Nanobody design against a CPR2 acylphosphatase

The target was an acylphosphatase from Bacteria division CPR2, or possibly one domain of it. Enzymes of this family hydrolyse acyl phosphates.

Target sequence: MVKRLHLLVKGDVRGVFYRHHASKKARDLKLTGRIRNEANGDVSISVEGESDALKDFVDWAWEGSPMAEVADVDTTESEAISEFEDFQII

The binder was a 118-residue nanobody, numbered sequentially rather than by an antibody scheme.

Starting design: QVQLQESGGGLVQAGGSLRLSCAASGSVFGINLMGWYRQAPGKEREFVAAINRSDKQTYADSVKGRFTISRDNAKNTVYLQMNSLKPEDTAVYYCAVDPLLGGDSVYWGQGTQVTVSS

Co-folded model of the target and the binder:
Amino acid sequence: MVKRLHLLVKGDVRGVFYRHHASKKARDLKLTGRIRNEANGDVSISVEGESDALKDFVDWAWEGSPMAEVADVDTTESEAISEFEDFQII
Amino acid sequence: QVQLQESGGGLVQAGGSLRLSCAASGSVFGINLMGWYRQAPGKEREFVAAINRSDKQTYADSVKGRFTISRDNAKNTVYLQMNSLKPEDTAVYYCAVDPLLGGDSVYWGQGTQVTVSS
């Protein structure tokens, strides 16, 4: 039931409030994890939670924040390890 | 370090207009998107509008057709023209930029109060 996803979000996704909106979406879905801007322009996300909530989060990640232009969301599943107590922007 | 200073808030009757300003100073190099968010009492801060350096704009559905965002790139200043104001627009309005670095996703101003009376 509880799973872990790693998302690599590609496109015009830095500097467009993506991390802020992702954090709000994750909290609304009761997901834990972390999100960061990568130097190459990508946004990376580690997220844990209930399988259906994770699916909704990935659907949101393809839409992004109001001015983001998401080109790709590379998703990798792994075992949940309960690493996070909340959702953090780093 | 970016500092954001909002101004232009106040008390206005429903149907009225206000114009907010936000000046960015400090390390403003590389800032592309500037925006406005608002927070009503007891609610979470919500997106209102944003504008990039090429004048591309986006708006929350609740303000489309009533609010207009604009910017003066030479002054690193963003404006929010708010027309046809409603009591539900009452909130503290925050100017925002998304930094590329660090743990915070948004630099915020101190906020300016907008109160719309019926």

The site on the target comprised the R14–F17 loop, the following helix with R19, H20, H21 and K24, and a loop carrying P66 and M67. Strand residues such as N37 and E69 lay around it, as did the C-terminal I89 and I90. Every structure and outcome below was predicted by computation, and none was tested in the laboratory.

At the start, the binder's CDR3 ran along the first loop and the beginning of the helix, CDR2 faced M67, and L33 of CDR1 lay between the two target loops. Framework residues Y37, E44, F47 and W108 met the helix. Each mutant was made from, and compared with, the best design up to that point, called the incumbent. All changes were in the binder.

Mutant 1. With T58→P applied, predicted binding to the target was reduced. The CDR2 threonine had rested against the target's P66 and M67, and proline did the same, while binder K56 gained contact with M67. The contacts did not explain the decline. Proline restricts the backbone and removes its NH, which may have suited this stretch poorly.

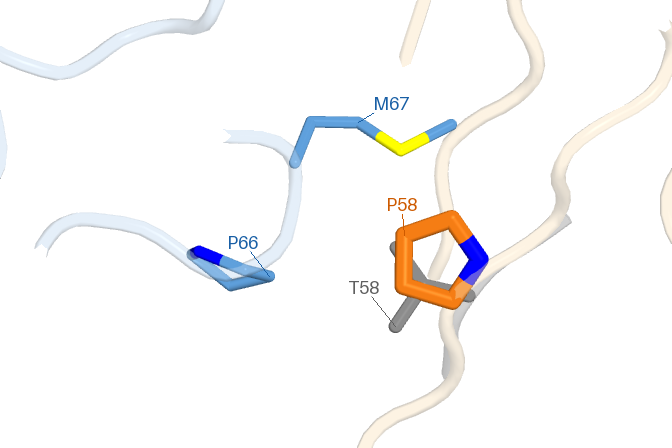
T58→P beside target P66 and M67, with the old side chain in gray, the new one in orange and target residues in blue. Only one of the repeated predictions is pictured each time, with dashes for its possible hydrogen bonds; the discussion ignores those that don't recur across predictions.

Mutant 2. With V97→L + S105→N present, the binder's modelled hold on the target loosened. In CDR3, leucine only grazed the target's F17, as valine had, and asparagine kept serine's contact with target I89. Both side chains grew without finding a new partner, but nothing in the contacts showed which was responsible. Neither change was kept.

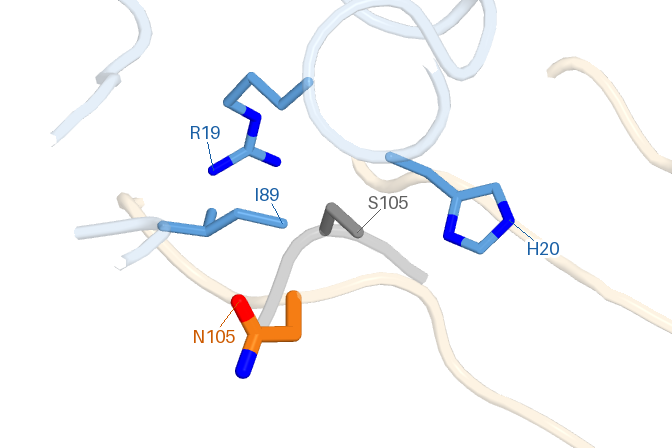
S105→N with target R19, H20 and I89.

Mutant 3. The L100→F variant's predicted affinity sank below the incumbent's. This CDR3 leucine lay against the target's R14 and hydrogen-bonded through its backbone to target N37. Phenylalanine preserved both and reached target G15 as well, and binder K56 again met M67. The added contact brought no benefit, perhaps because a rigid ring fitted this polar edge less comfortably.

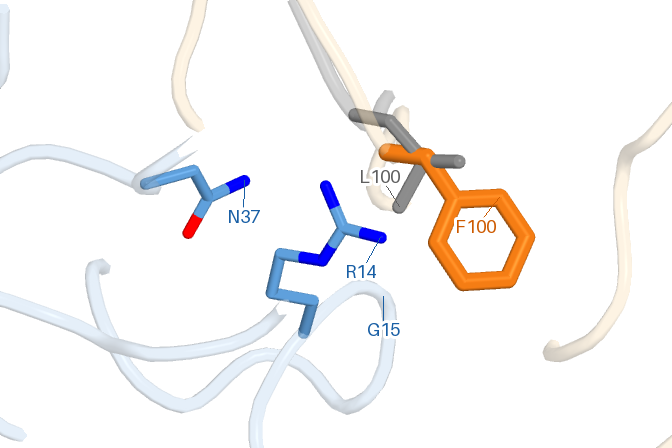
L100→F with target R14, G15 and N37.

Mutant 4. With L33→I, the computed association with the target seemed to hold. Either side chain at this CDR1 position nestled against the target's V16, F17 and M67, and binder A50 picked up contact with M67. This hydrophobic patch apparently accepted both branching patterns. With no clear gain, the incumbent stayed.

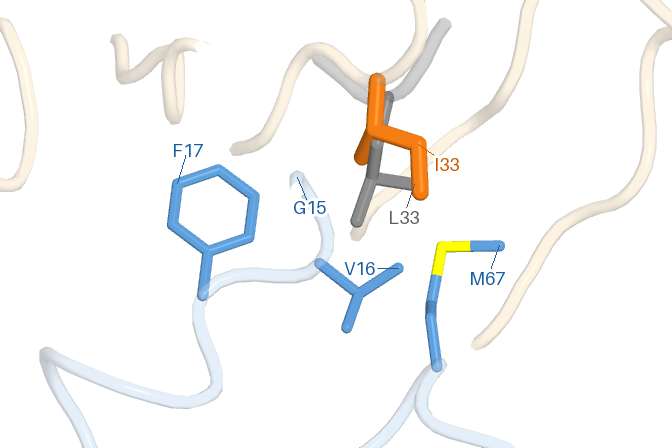
L33→I among target G15, V16, F17 and M67.

Mutant 5. With T58→G applied, binding was predicted to be enhanced. Glycine gave up threonine's packing against the target's P66 and M67 and merely brushed the latter. Binder K56 gained contact with M67, but it had also done so in mutants 1 and 3, so that was an unlikely explanation. Set beside the proline result, this suggested that CDR2 benefited from room or backbone freedom here. The mutant became the incumbent.

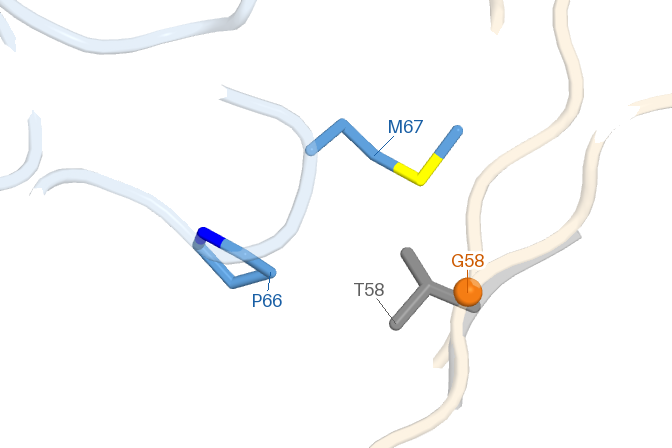
T58→G beside target P66 and M67.

Mutant 6. When Q57→P + S105→R was present, the binder's expected grip slackened. Position 57 in CDR2 stayed at the fringe of the target's M67. In this incumbent S105 sat against target R19, H20 and I89, whereas arginine only skimmed R19 and I89, possibly repelled by the former's like charge. CDR3 contacts shifted too: the backbone hydrogen bond to R19 passed from binder G102 to G103, P99 bonded to target N37 and D104 met target I90. Binder K56 lost M67, and L100 lost target G15. Either change could have caused the decline, and both were dropped.

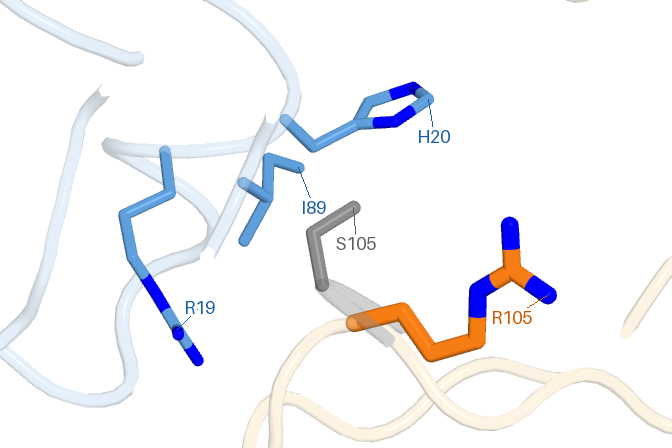
S105→R with target R19, H20 and I89.

Mutant 7. The Q57→M + D98→W variant's predicted affinity fell far below the incumbent's. No dependable bound arrangement emerged, so only the old contacts could be read. Q57 had been marginal, but D98 in CDR3 had lain against the target's G15 and F17, hydrogen-bonded to the backbone of V16 and F17, and formed a salt bridge with R19. In acylphosphatases this loop cradles phosphate, making a carboxylate a natural partner. The bulky, uncharged tryptophan was the likelier cause, though it was not tested alone.

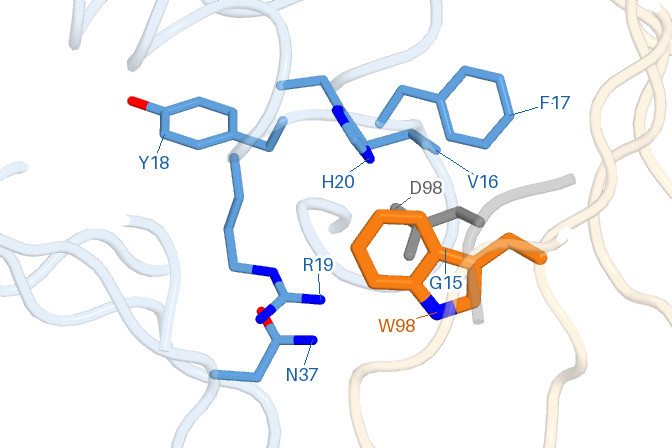
D98→W with the target's G15–H20 stretch and N37.

Mutant 8. With A96→R + D104→G, the modelled association deteriorated sharply, and the binder could not be placed reliably. Of these CDR3 residues, A96 had sat against the target's F17, while D104 had only slight contact with target R19. A long, charged arginine probably could not fit where a methyl group met an aromatic ring. Glycine might also have loosened the loop, and the two effects could not be separated.

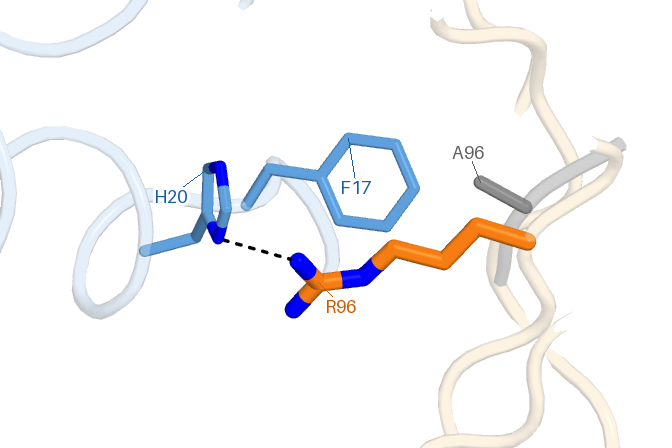
A96→R with target F17 and H20.

Mutant 9. With G35→L applied, predicted binding was greatly reduced. This CDR1 glycine had lain just within reach of the target's F17, and the mutant yielded no trustworthy complex. Its light contact evidently did not make it free to change. Leucine may have filled the space that F17 needed, or disturbed the nanobody's own packing.

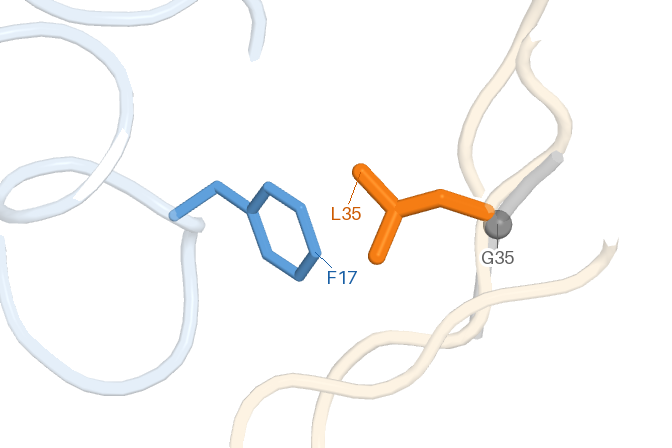
G35→L beside target F17.

Mutant 10. With L101→I present, the binder's hold was expected to stay about the same. The CDR3 leucine had only brushed the target's R19, and isoleucine made no lasting contact with the target. A conservative swap at so peripheral a position appeared to matter little, and the incumbent remained.

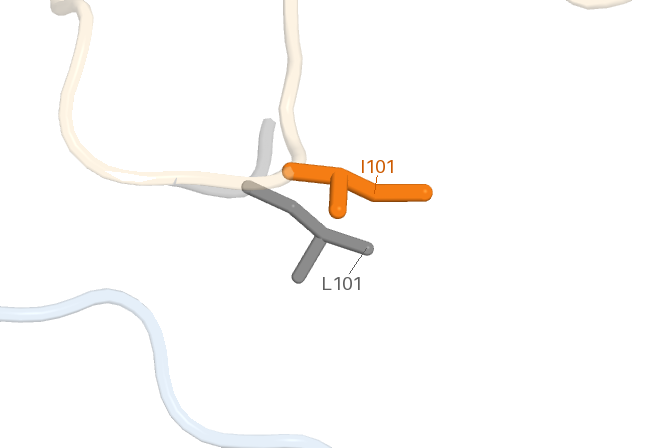
L101→I, with no target residue close enough to be drawn.

Mutant 11. The D98→Q variant's computed affinity dropped far below the incumbent's. No credible binding geometry was found, and this time the change stood alone. Glutamine can form hydrogen bonds, but it is longer than aspartate and lacks the charge that paired with the target's R19 and suited the V16 and F17 backbone. Charge, length or both therefore seemed essential here.

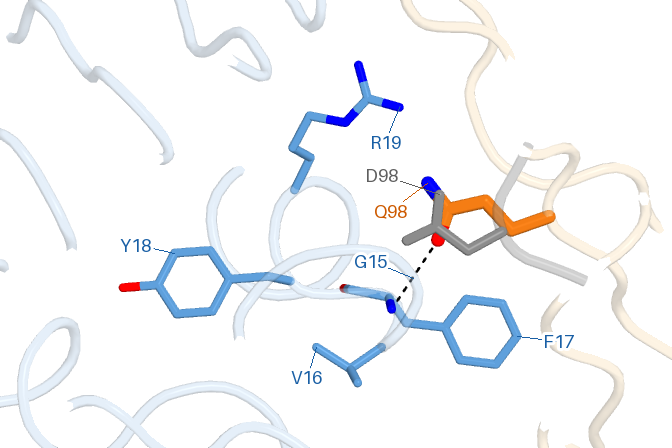
D98→Q with target G15, V16, F17, Y18 and R19.

Mutant 12. With L100→A + G103→I, the predicted association improved. Alanine shed leucine's contacts with the target's R14 and G15 but kept the backbone hydrogen bond to N37. Further along CDR3, isoleucine settled against target I90, where glycine had hardly reached I89 and I90. Framework E44 also added close contact with target K24. A new hydrophobic pairing and less bulk beside R14 were both plausible benefits, but neither was isolated. Both changes entered the incumbent.

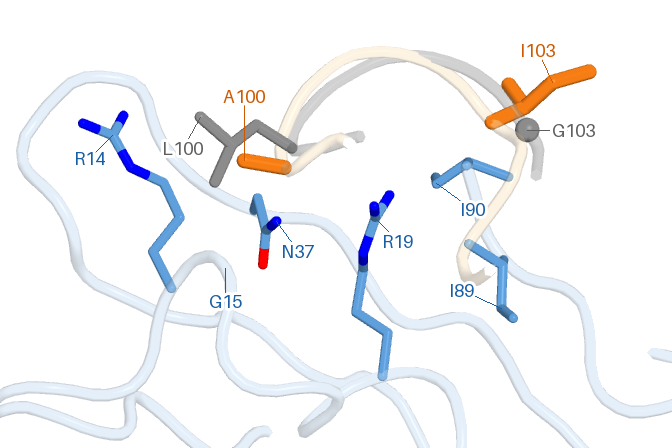
L100→A + G103→I with target R14, G15, R19, N37, I89 and I90.

Mutant 13. With A100→L + D104→E applied, modelled binding was essentially maintained. Leucine regained the target's R14 and G15, while binder I103 lost target I90. The hydrogen bonds from position 100 to target N37 and from position 104 to target R19 survived, as might be expected of bonds made by the binder's backbone. Alanine thus seemed to have no strong advantage over leucine, although the glutamate could have masked one. The incumbent was retained.

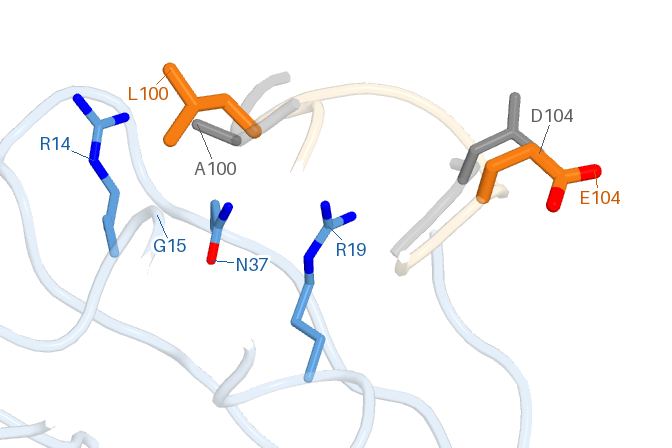
A100→L + D104→E with target R14, G15, R19 and N37.

Mutant 14. With L33→I + N52→K present, the binder's predicted hold tightened. Isoleucine kept the hydrophobic contacts with the target's V16, F17 and M67. In CDR2, N52 had by then no stable contact with the target, but lysine formed salt bridges with target D12 and E69, lay along M67 and hydrogen-bonded to its backbone. Binder Y37 also gained packing against target H21. Since L33→I alone had been neutral in an earlier background, the gain probably came from lysine, whose long chain could pass the methionine and deliver a positive charge to the acidic pair. Both changes were carried forward.

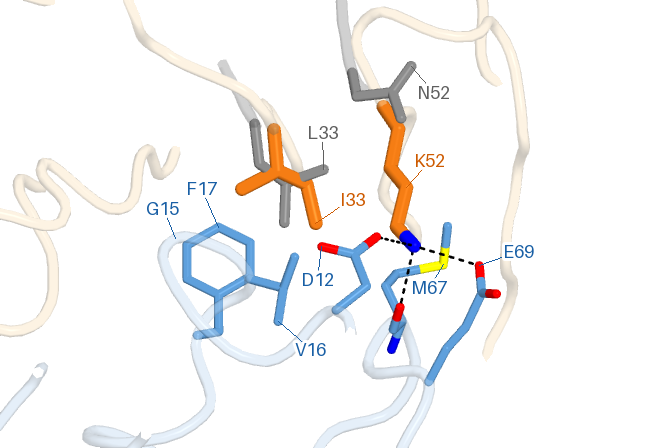
L33→I + N52→K with target D12, G15, V16, F17, M67 and E69.

Mutant 15. The D98→W + S105→T variant's expected affinity sank far below the incumbent's. Its position on the target could not be established with confidence. Threonine replaced a serine lying against the target's R19, H20 and I89, and its own effect was unknown. Removing the aspartate from the V16 and F17 backbone and from R19 was probably damaging enough, as in mutants 7 and 11, even with K52 now present.

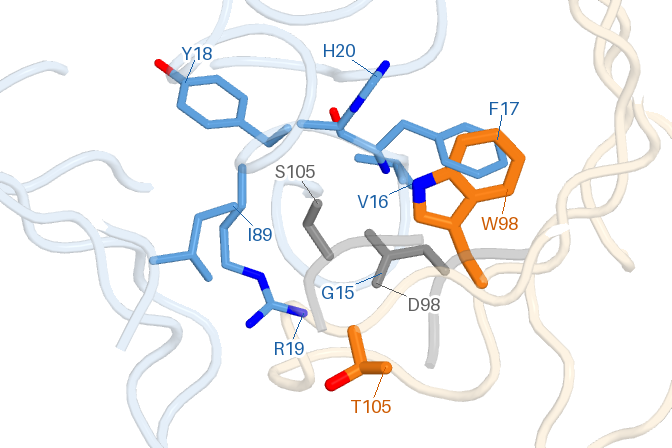
D98→W + S105→T, laid onto the earlier design's pose, with the target's G15–H20 stretch and I89.

Mutant 16. With I103→K + S105→G, the computed association appeared to hold. Lysine traded isoleucine's packing against the target's I90 for glancing contact with I89 and I90. Glycine only skimmed target F17, R19, H20 and I89, where serine had rested against the last three. Unless the changes offset each other, neither old side chain was indispensable. The incumbent stood.

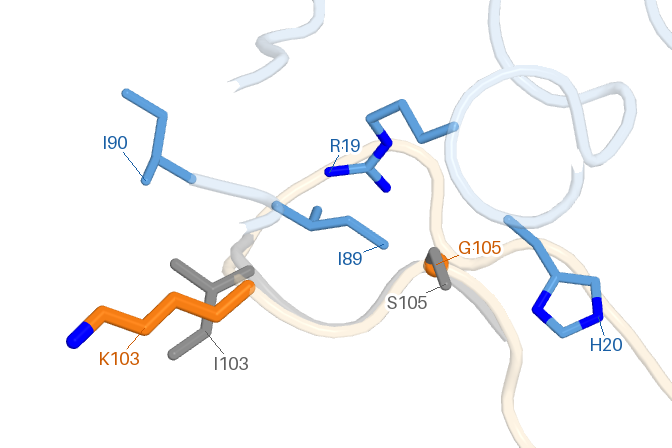
I103→K + S105→G with target R19, H20, I89 and I90.

Mutant 17. With N32→S + D98→E applied, binding was predicted to be greatly reduced. In CDR1, asparagine had loosely bordered the target's D12 and R14–V16, whereas serine lay against G15 and hydrogen-bonded to its backbone. Binder I33 also reached G15. Glutamate reproduced the aspartate's contacts, including the salt bridge with target R19, but the rest of CDR3 fared less well. A100 lost its hydrogen bond to target N37, S105 lost contact with R19, and the backbone bond to R19 moved from G102 to I103. Glutamate's extra methylene may have displaced the loop, though a cost from serine could not be excluded.

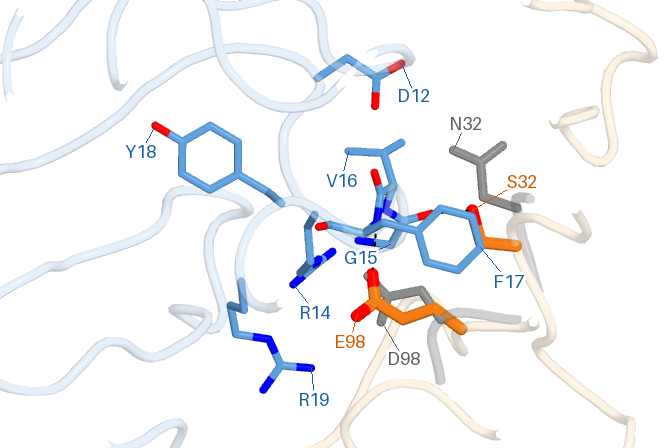
N32→S + D98→E with target D12 and the R14–R19 stretch.

The best design overall was mutant 14, which carried L33→I + N52→K + T58→G + L100→A + G103→I. It was predicted to bind far better than the starting design, with a confidently modelled interface.

Final design: QVQLQESGGGLVQAGGSLRLSCAASGSVFGINIMGWYRQAPGKEREFVAAIKRSDKQGYADSVKGRFTISRDNAKNTVYLQMNSLKPEDTAVYYCAVDPALGIDSVYWGQGTQVTVSS

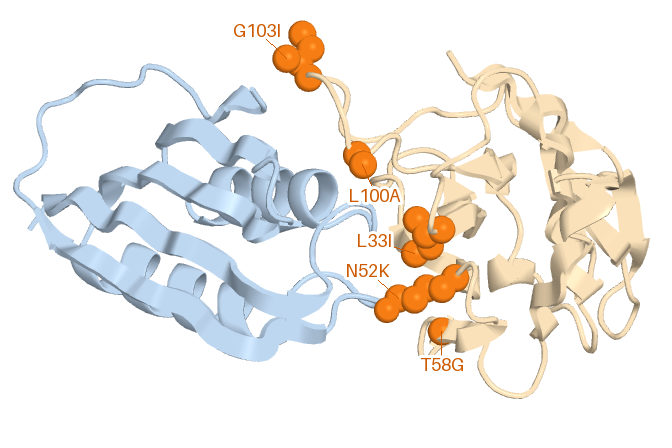
The whole final complex, with the target in pale blue, the binder in pale orange and the side chains that differ from the start as orange spheres.

The predictions favored, above all, an aspartate at binder position 98, facing the target's V16 and F17 backbone and R19. Every mutant that replaced it fared far worse, even one that kept the charge. Around it, they favored a CDR3 backbone able to hydrogen-bond to target N37 and R19. Target F17 was best served by small residues at binder 35 and probably 96, surrounded by leucine or isoleucine at 33, Y37 and V106. Framework Y37, E44 and W108 met target H21, K24 and H20 respectively, but were never varied.

In CDR2, the predictions favored lysine at 52, reaching the target's D12 and E69 alongside K56's salt bridge to E69, and glycine at 58 near M67. Binder positions 101, 103 and 104 appeared more forgiving. The changes to avoid were proline at 58, phenylalanine at 100, added bulk beside target F17 and, less certainly, residues larger than serine at 105.